Biochemist: The target is a blue (type 1) copper domain-containing protein from Paenibacillus, possibly just one domain of it: MDPAKFNGTTAASAPAEVKTYRIDIKEFSFGSEPLTVEAGSKVIFTNYDDMKHNAVAVDGSFASPLLAKGESYTVTLDKAGTIDYYCEPHKSFMTGQIIVK

The starting binder is a nanobody: QVQLQESGGGLVQAGGSLRLSCAGSGRTSNFSLMAWFRQAPGKEREFVSSIRSADGSTVYRDSVKGRFTIARDNAANAVYLQMNSLKPEDTAVYYCAASDGETFLEYWGQGTQVTVSS

Folding the sequences together gives this model.
Amino acid sequence: MDPAKFNGTTAASAPAEVKTYRIDIKEFSFGSEPLTVEAGSKVIFTNYDDMKHNAVAVDGSFASPLLAKGESYTVTLDKAGTIDYYCEPHKSFMTGQIIVK
Amino acid sequence: QVQLQESGGGLVQAGGSLRLSCAGSGRTSNFSLMAWFRQAPGKEREFVSSIRSADGSTVYRDSVKGRFTIARDNAANAVYLQMNSLKPEDTAVYYCAASDGETFLEYWGQGTQVTVSS
Repeated sequence: MDPAKFNGTTAASAPAEVKTYRIDIKEFSFGSEPLTVEAGSKVIFTNYDDMKHNAVAVDGSFASPLLAKGESYTVTLDKAGTIDYYCEPHKSFMTGQIIVK
Repeated sequence: QVQLQESGGGLVQAGGSLRLSCAGSGRTSNFSLMAWFRQAPGKEREFVSSIRSADGSTVYRDSVKGRFTIARDNAANAVYLQMNSLKPEDTAVYYCAASDGETFLEYWGQGTQVTVSS
């Protein structure tokens, strides 16, 4: 079937909307629940603690710098799968998970 | 050289109260931040509360807000945790921690057991 022969087929080819999610880093935590996002989504980490924190993926897919209070780091997650991550200076108790569908 | 020593843990019934103390020794200057963490069996250590030396500002884990109060005695280089309305879910080893900087919790105590029976 040649898509060019259907009225309205070109409307279905519009780029998918990029979604943005937020992870608030506070109380020495990334939150109690895994974050689920769609492939291609952006995730913004913002530190609200006085202590510096970062977010580093176990699989190496991202590594933020240390974030001071109020600083942010943004990552685009293109590959479906489960990403475990941690805060480097606090990795014994500061972990999180992102599930990319 | 620098040591943190917790005390005040014990066995208490649900609805009861305990007061934890943590004394710092081996230095004359205050820590920039003192904090309480806790770890229940099979769980990761989690933040409970902190207090800053500079302005006395406090932070509480949401699940303990309104029930726990952190206080600091700068002259004694000590921190306290008043725990009211205790629940079985508060059962854990409670650790005192302290920081001199902006990144690491450099000093940890050995922990004190808190057990809340139903």

Where do they meet?

Structural biologist: Mostly at target loops, where F28, M51, L66, P89 and F93 offer nonpolar surface alongside E27, D50, K52 and H90. Binder CDR3 residues 102 to 105 reach target K52, L66, P89, H90 and F28, while framework F37, F47 and W108 cover the target's F28 and F93. Numbering is sequential along each chain, with no antibody scheme. All structures and binding outcomes here are computed, not measured.

Biochemist: If the binder carried S99F, would it bind more strongly?

Structural biologist: No, predicted binding weakens sharply. Serine in CDR3 only grazes target M51, whereas phenylalanine presses against M51 and F28. The pose shifts, and binder E102 loses its salt bridge and backbone hydrogen bond to target K52. The ring probably needs more room than the original pose allows.

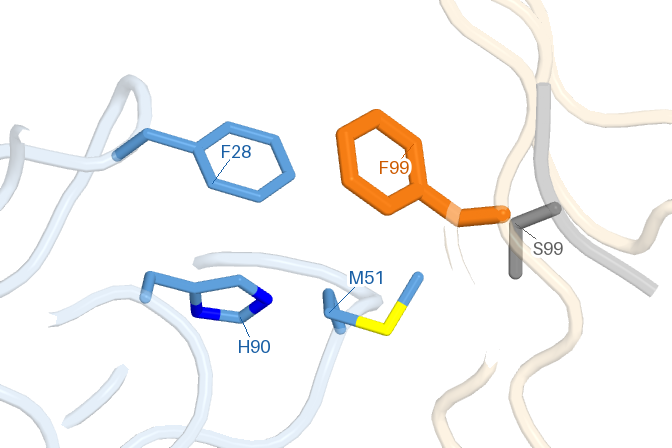
S99F is shown near target F28, M51 and H90, with the old side chain gray, the new one orange and target residues blue. Only one of the repeated predictions is pictured each time, with dashes for its possible hydrogen bonds; the text counts only contacts that most of the models share.

Biochemist: With T103S/L105F as the only difference from the start, would binding stay the same?

Structural biologist: No, it is predicted to fall steeply. Serine keeps threonine's backbone hydrogen bond to target H90 but trades contact with P89 for K52. Phenylalanine retains leucine's contact with target F28 and adds M51. Either swap could be responsible.

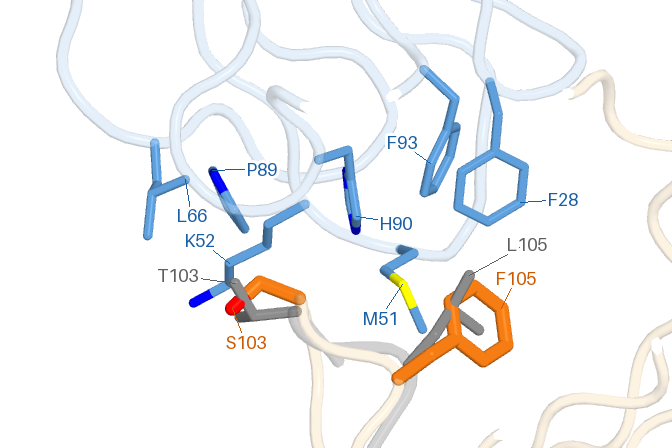
T103S/L105F is shown with target F28, M51, K52, P89 and H90.

Biochemist: What is the effect of S99T?

Structural biologist: Neutral, as modelled. Threonine rests more fully against target M51 than serine does, so an extra methyl group seems to fit without adding much.

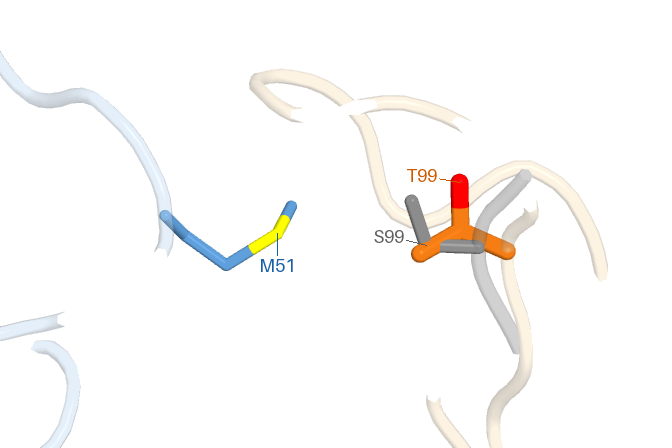
S99T appears beside target M51.

Biochemist: I need something at least as good as the best design so far. Does R52G clear that bar?

Structural biologist: Yes, it roughly matches it in predicted binding. The CDR2 arginine forms a salt bridge with target D50, and glycine makes no lasting contact. That charge pair appears dispensable.

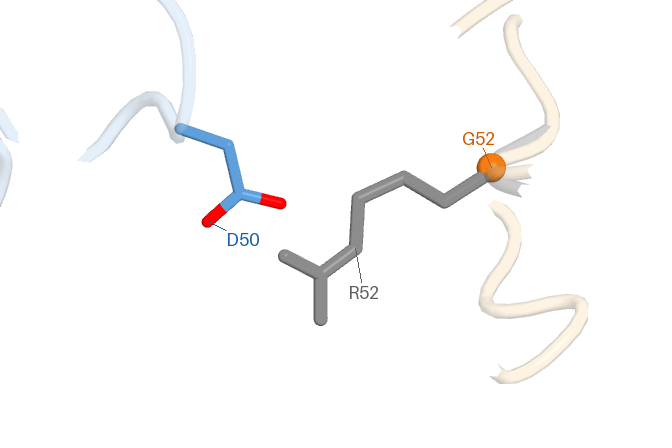
R52G appears beside target D50.

Biochemist: Does V59Y give better affinity?

Structural biologist: No, predicted affinity is about equal. Valine in CDR2 brushes target E27, while tyrosine lies against target D50 and hydrogen bonds to it. The new bond may merely replace one with water.

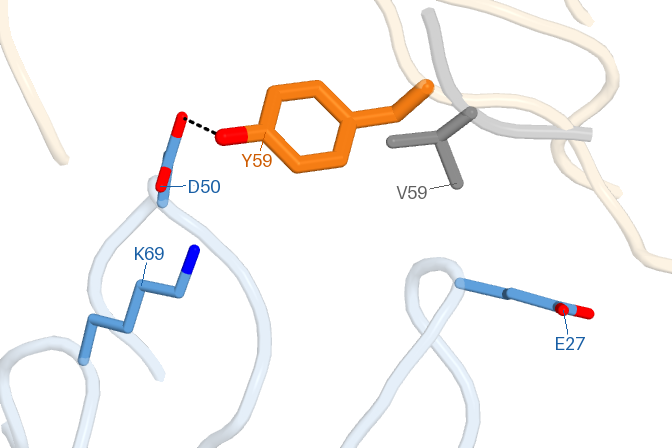
V59Y is shown with target E27, D50 and K69.

Biochemist: Would T103Y strengthen binding?

Structural biologist: No, it is expected to weaken it. Tyrosine keeps threonine's contacts with target L66, P89 and H90 and adds K52. Elsewhere, binder R45 leaves target F93, but the contacts don't clearly explain the decline.

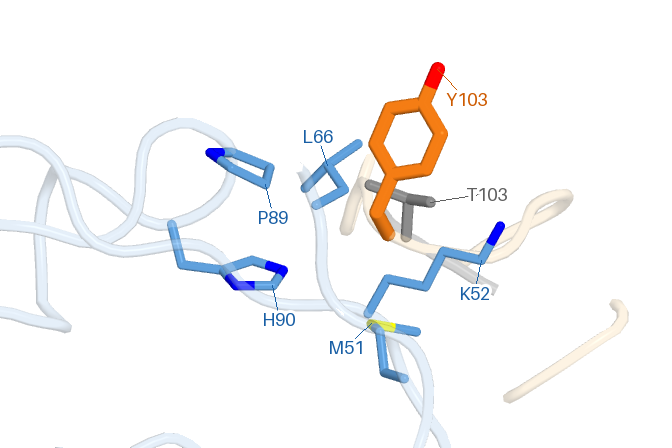
T103Y is drawn among target K52, L66, P89 and H90.

Biochemist: Would binding remain the same with only E102P?

Structural biologist: Yes, about the same in the prediction. Proline gives up the salt bridge to target K52, but leans against that residue and preserves the bond between their backbones. A charge here seems optional.

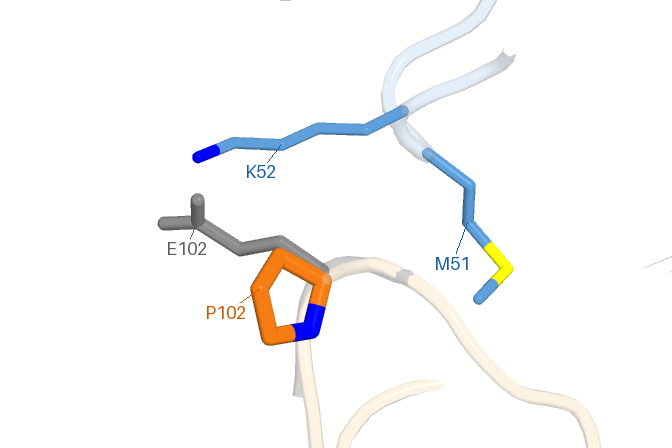
E102P appears beside target M51 and K52.

Biochemist: What is the effect of L33S/E102Y, briefly?

Structural biologist: Strongly negative, as computed. In CDR1, serine loses leucine's faint contact with target M51. Tyrosine keeps the backbone bond to target K52 without the salt bridge, and binder T103 comes off target L66. This step can't separate the two swaps.

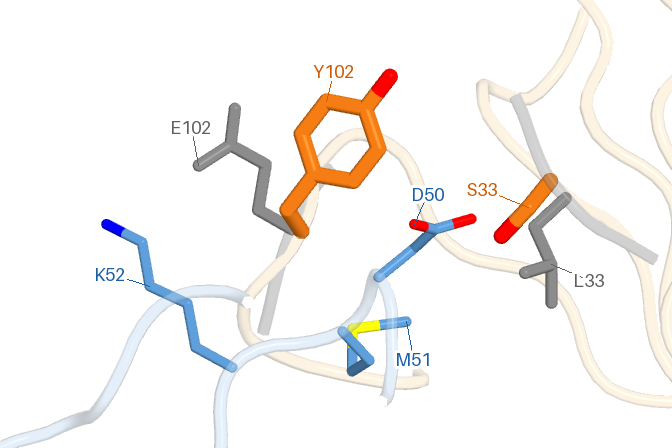
L33S/E102Y is shown with target D50, M51 and K52.

Biochemist: Is E102D at least as good as the best design so far?

Structural biologist: Yes, it surpasses it in predicted binding and is carried forward. Aspartate keeps both the salt bridge and the backbone bond to target K52, and now nestles against it too. Binder L33 also settles onto target M51. The shorter side chain plausibly gives the same charge pair a snugger fit.

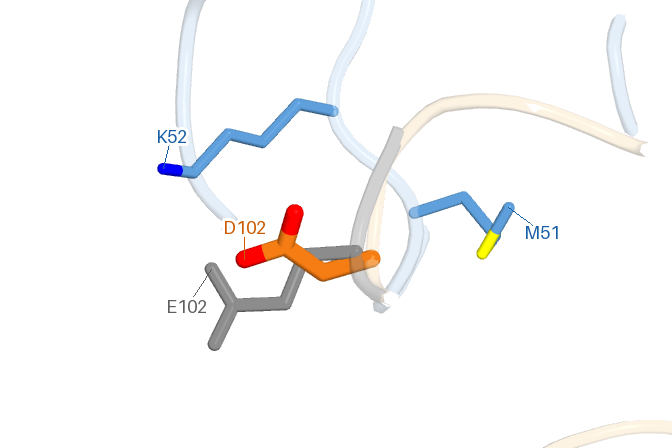
E102D appears beside target M51 and K52.

Biochemist: Building on that, does D102M/L105M improve affinity?

Structural biologist: No, modelled affinity is poorer. Binder M102 reaches target D50 but retains only the backbone bond to K52. Binder M105 stays on target F28 and gains a backbone bond to H90, while binder T103 loses target L66 and P89. Those losses may outweigh the gains.

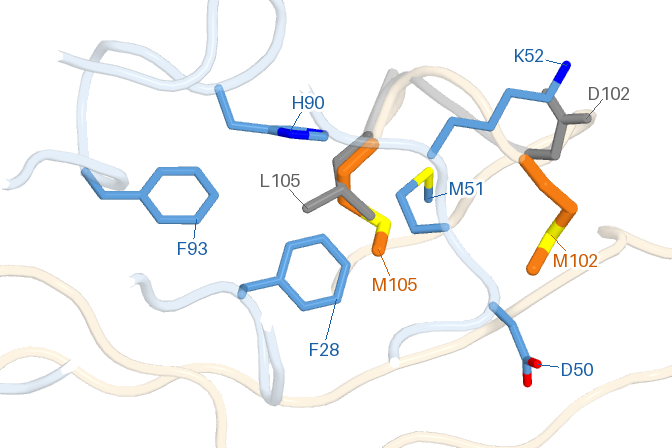
D102M/L105M is shown with target F28, D50, K52 and H90.

Biochemist: If the binder carried S57K, would it hold more tightly?

Structural biologist: No, predicted binding hardly moves. The CDR2 serine has no stable partner. Lysine forms a salt bridge with target D50 but also approaches target K69, so attraction and repulsion may cancel.

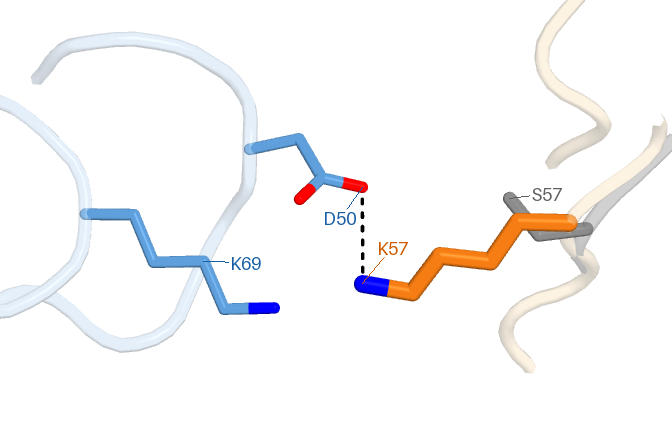
S57K is drawn with target D50 and K69.

Biochemist: Would F104A alone leave binding unchanged?

Structural biologist: No, computed binding decreases. Phenylalanine lies against target P89, whereas alanine only skims target M51 and H90. Aromatic rings pair well with proline, and losing that pairing is the likely cost.

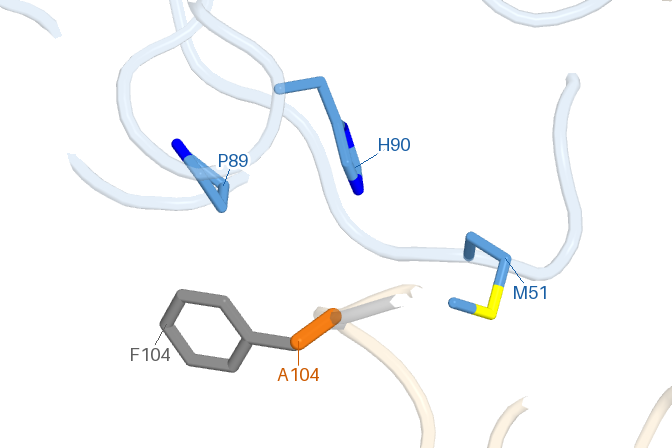
F104A is shown with target M51, P89 and H90.

Biochemist: And the effect of G101I/T103I?

Structural biologist: Negative, by a large predicted margin. Binder residue 101 only grazes target M51 either way. Binder I103 touches target K52 and L66 but loses P89 and the backbone bond to H90. Replacing a flexible glycine could also strain the loop, though neither swap is isolated.

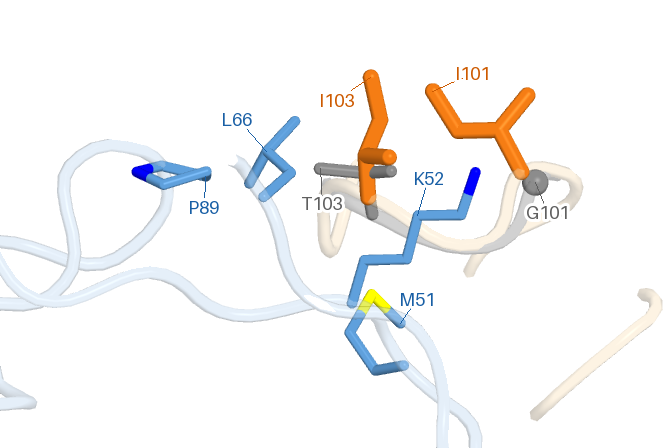
G101I/T103I is drawn among target M51, K52, L66 and P89.

Biochemist: Does S99P/F104H at least match the best design so far?

Structural biologist: No, its predicted binding falls short. Proline makes fuller contact with target M51, and histidine stays against target P89, adding a hydrogen bond to its backbone. However, binder T103 loses target P89 and binder L33 loses target M51. Which swap costs more is unclear.

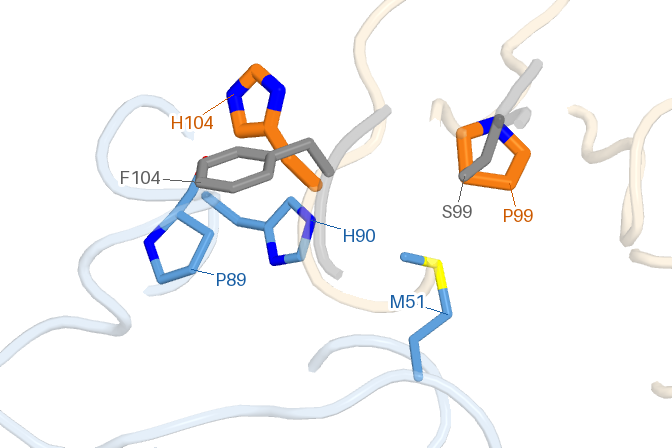
S99P/F104H is shown with target M51, P89 and H90.

Biochemist: Does T103E give better affinity?

Structural biologist: No, expected affinity is poorer. Glutamate keeps target L66 and forms a salt bridge with K52, but surrenders P89 and the backbone bond to H90. Binder L105 picks up target M51 and H90, including a backbone bond to the latter, apparently without making up the difference.

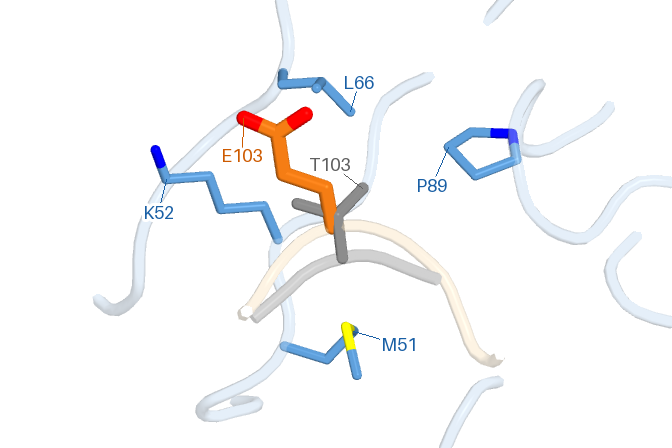
T103E is drawn among target M51, K52, L66 and P89.

Biochemist: Would S32W/T103E make binding stronger?

Structural biologist: Yes, it is predicted to be stronger, and both swaps are carried forward. Serine in CDR1 has no lasting contact, while tryptophan spreads across target D50 and M51. Binder E103 and L105 rearrange their contacts as in the previous step. Since T103E alone does worse, the gain points to tryptophan, probably because its broad ring covers additional surface.

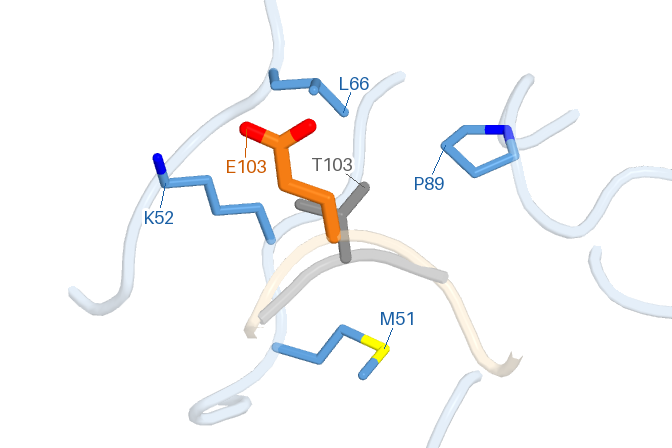
The T103E swap of this pair is shown with target M51, K52, L66 and P89.

Biochemist: From there, would V59L/L105V leave binding the same?

Structural biologist: No, modelled binding decreases. Binder residue 59 exchanges a glancing contact with target E27 for one with D49. Binder V105 keeps target F28 and H90 but no longer reaches M51. Valine may be too short, although the other swap could contribute.

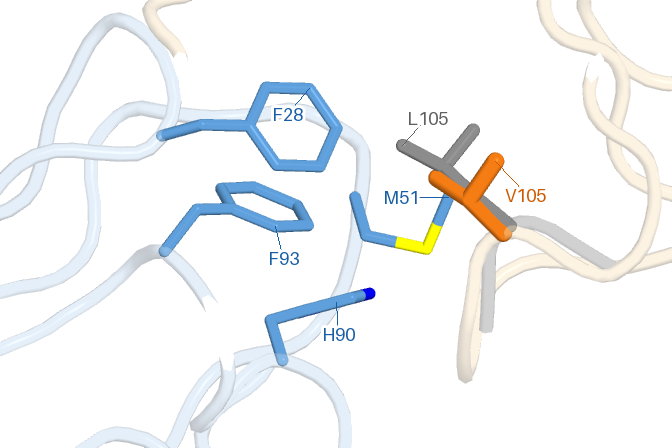
L105V is shown with target F28, M51, H90 and F93.

Biochemist: What does F31L/S99A do, in brief?

Structural biologist: Its predicted effect is strongly negative. Binder residue 31 has no steady contact before or after, and residue 99 still just brushes target M51. Yet binder D102 loses its whole hold on target K52. An indirect change in loop shape, from either swap, could explain that.

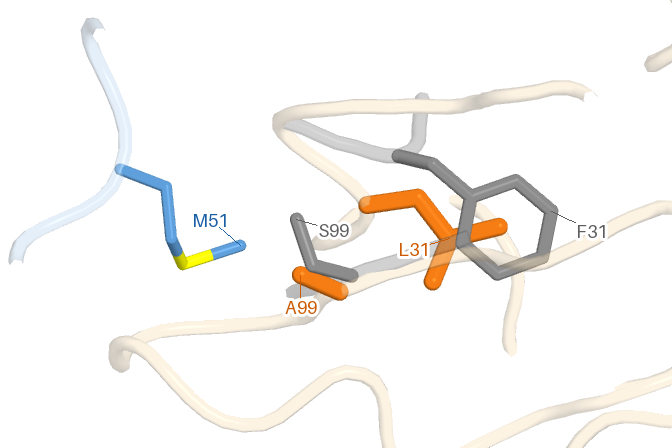
F31L/S99A is drawn with target M51.

Biochemist: Does D102F/L105I clear the bar set by the best design so far?

Structural biologist: No, it falls short in predicted binding. Phenylalanine keeps the packing and backbone bond with target K52 but cannot form the salt bridge. Isoleucine preserves leucine's contacts, while binder F104 moves from target P89 to H90. Either loss might matter, and neither swap can be singled out.

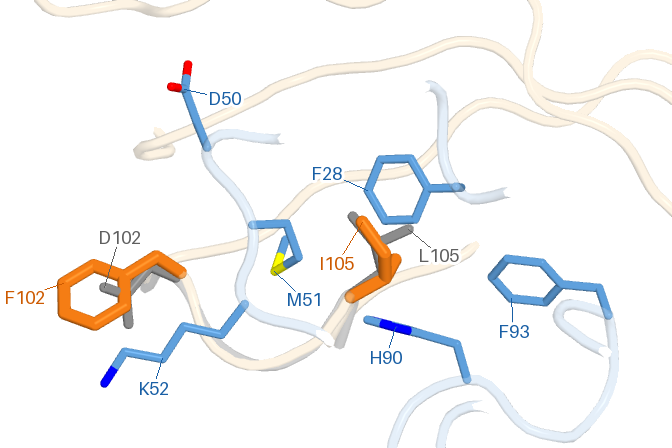
D102F/L105I is shown with target F28, M51, K52 and H90.

Biochemist: Which design comes out best overall?

Structural biologist: The one carrying S32W/E102D/T103E, with a confidently modelled interface and far better predicted binding than the start: QVQLQESGGGLVQAGGSLRLSCAGSGRTSNFWLMAWFRQAPGKEREFVSSIRSADGSTVYRDSVKGRFTIARDNAANAVYLQMNSLKPEDTAVYYCAASDGDEFLEYWGQGTQVTVSS

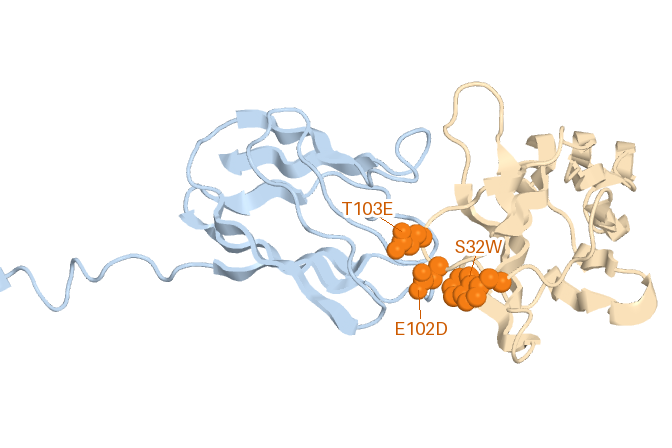
The final complex shows the target in pale blue and the binder in pale orange, with the S32W/E102D/T103E side chains as orange spheres.

Biochemist: So what does this target want from a binder?

Structural biologist: The predictions favor tryptophan at binder position 32 over target D50 and M51, and aspartate at binder 102, holding target K52 through both backbone and charge. They favor phenylalanine at binder 104 against target P89, and keeping leucine at binder 105 across target F28, M51 and H90, though that leucine is only ever swapped alongside another residue. The framework aromatics stay over target F28 and F93, their contribution untested.

Binder 103 needs care: tyrosine or glutamate alone does worse than threonine, and glutamate comes out ahead only alongside W32. At binder 99, the predictions favor serine or threonine over a bulky ring. Extra polar contacts from CDR2 to target D50 bring no clear gain. Avoid swaps that add local contact while pulling CDR3 away from target K52 or P89, unless something as substantial as that tryptophan makes up for it.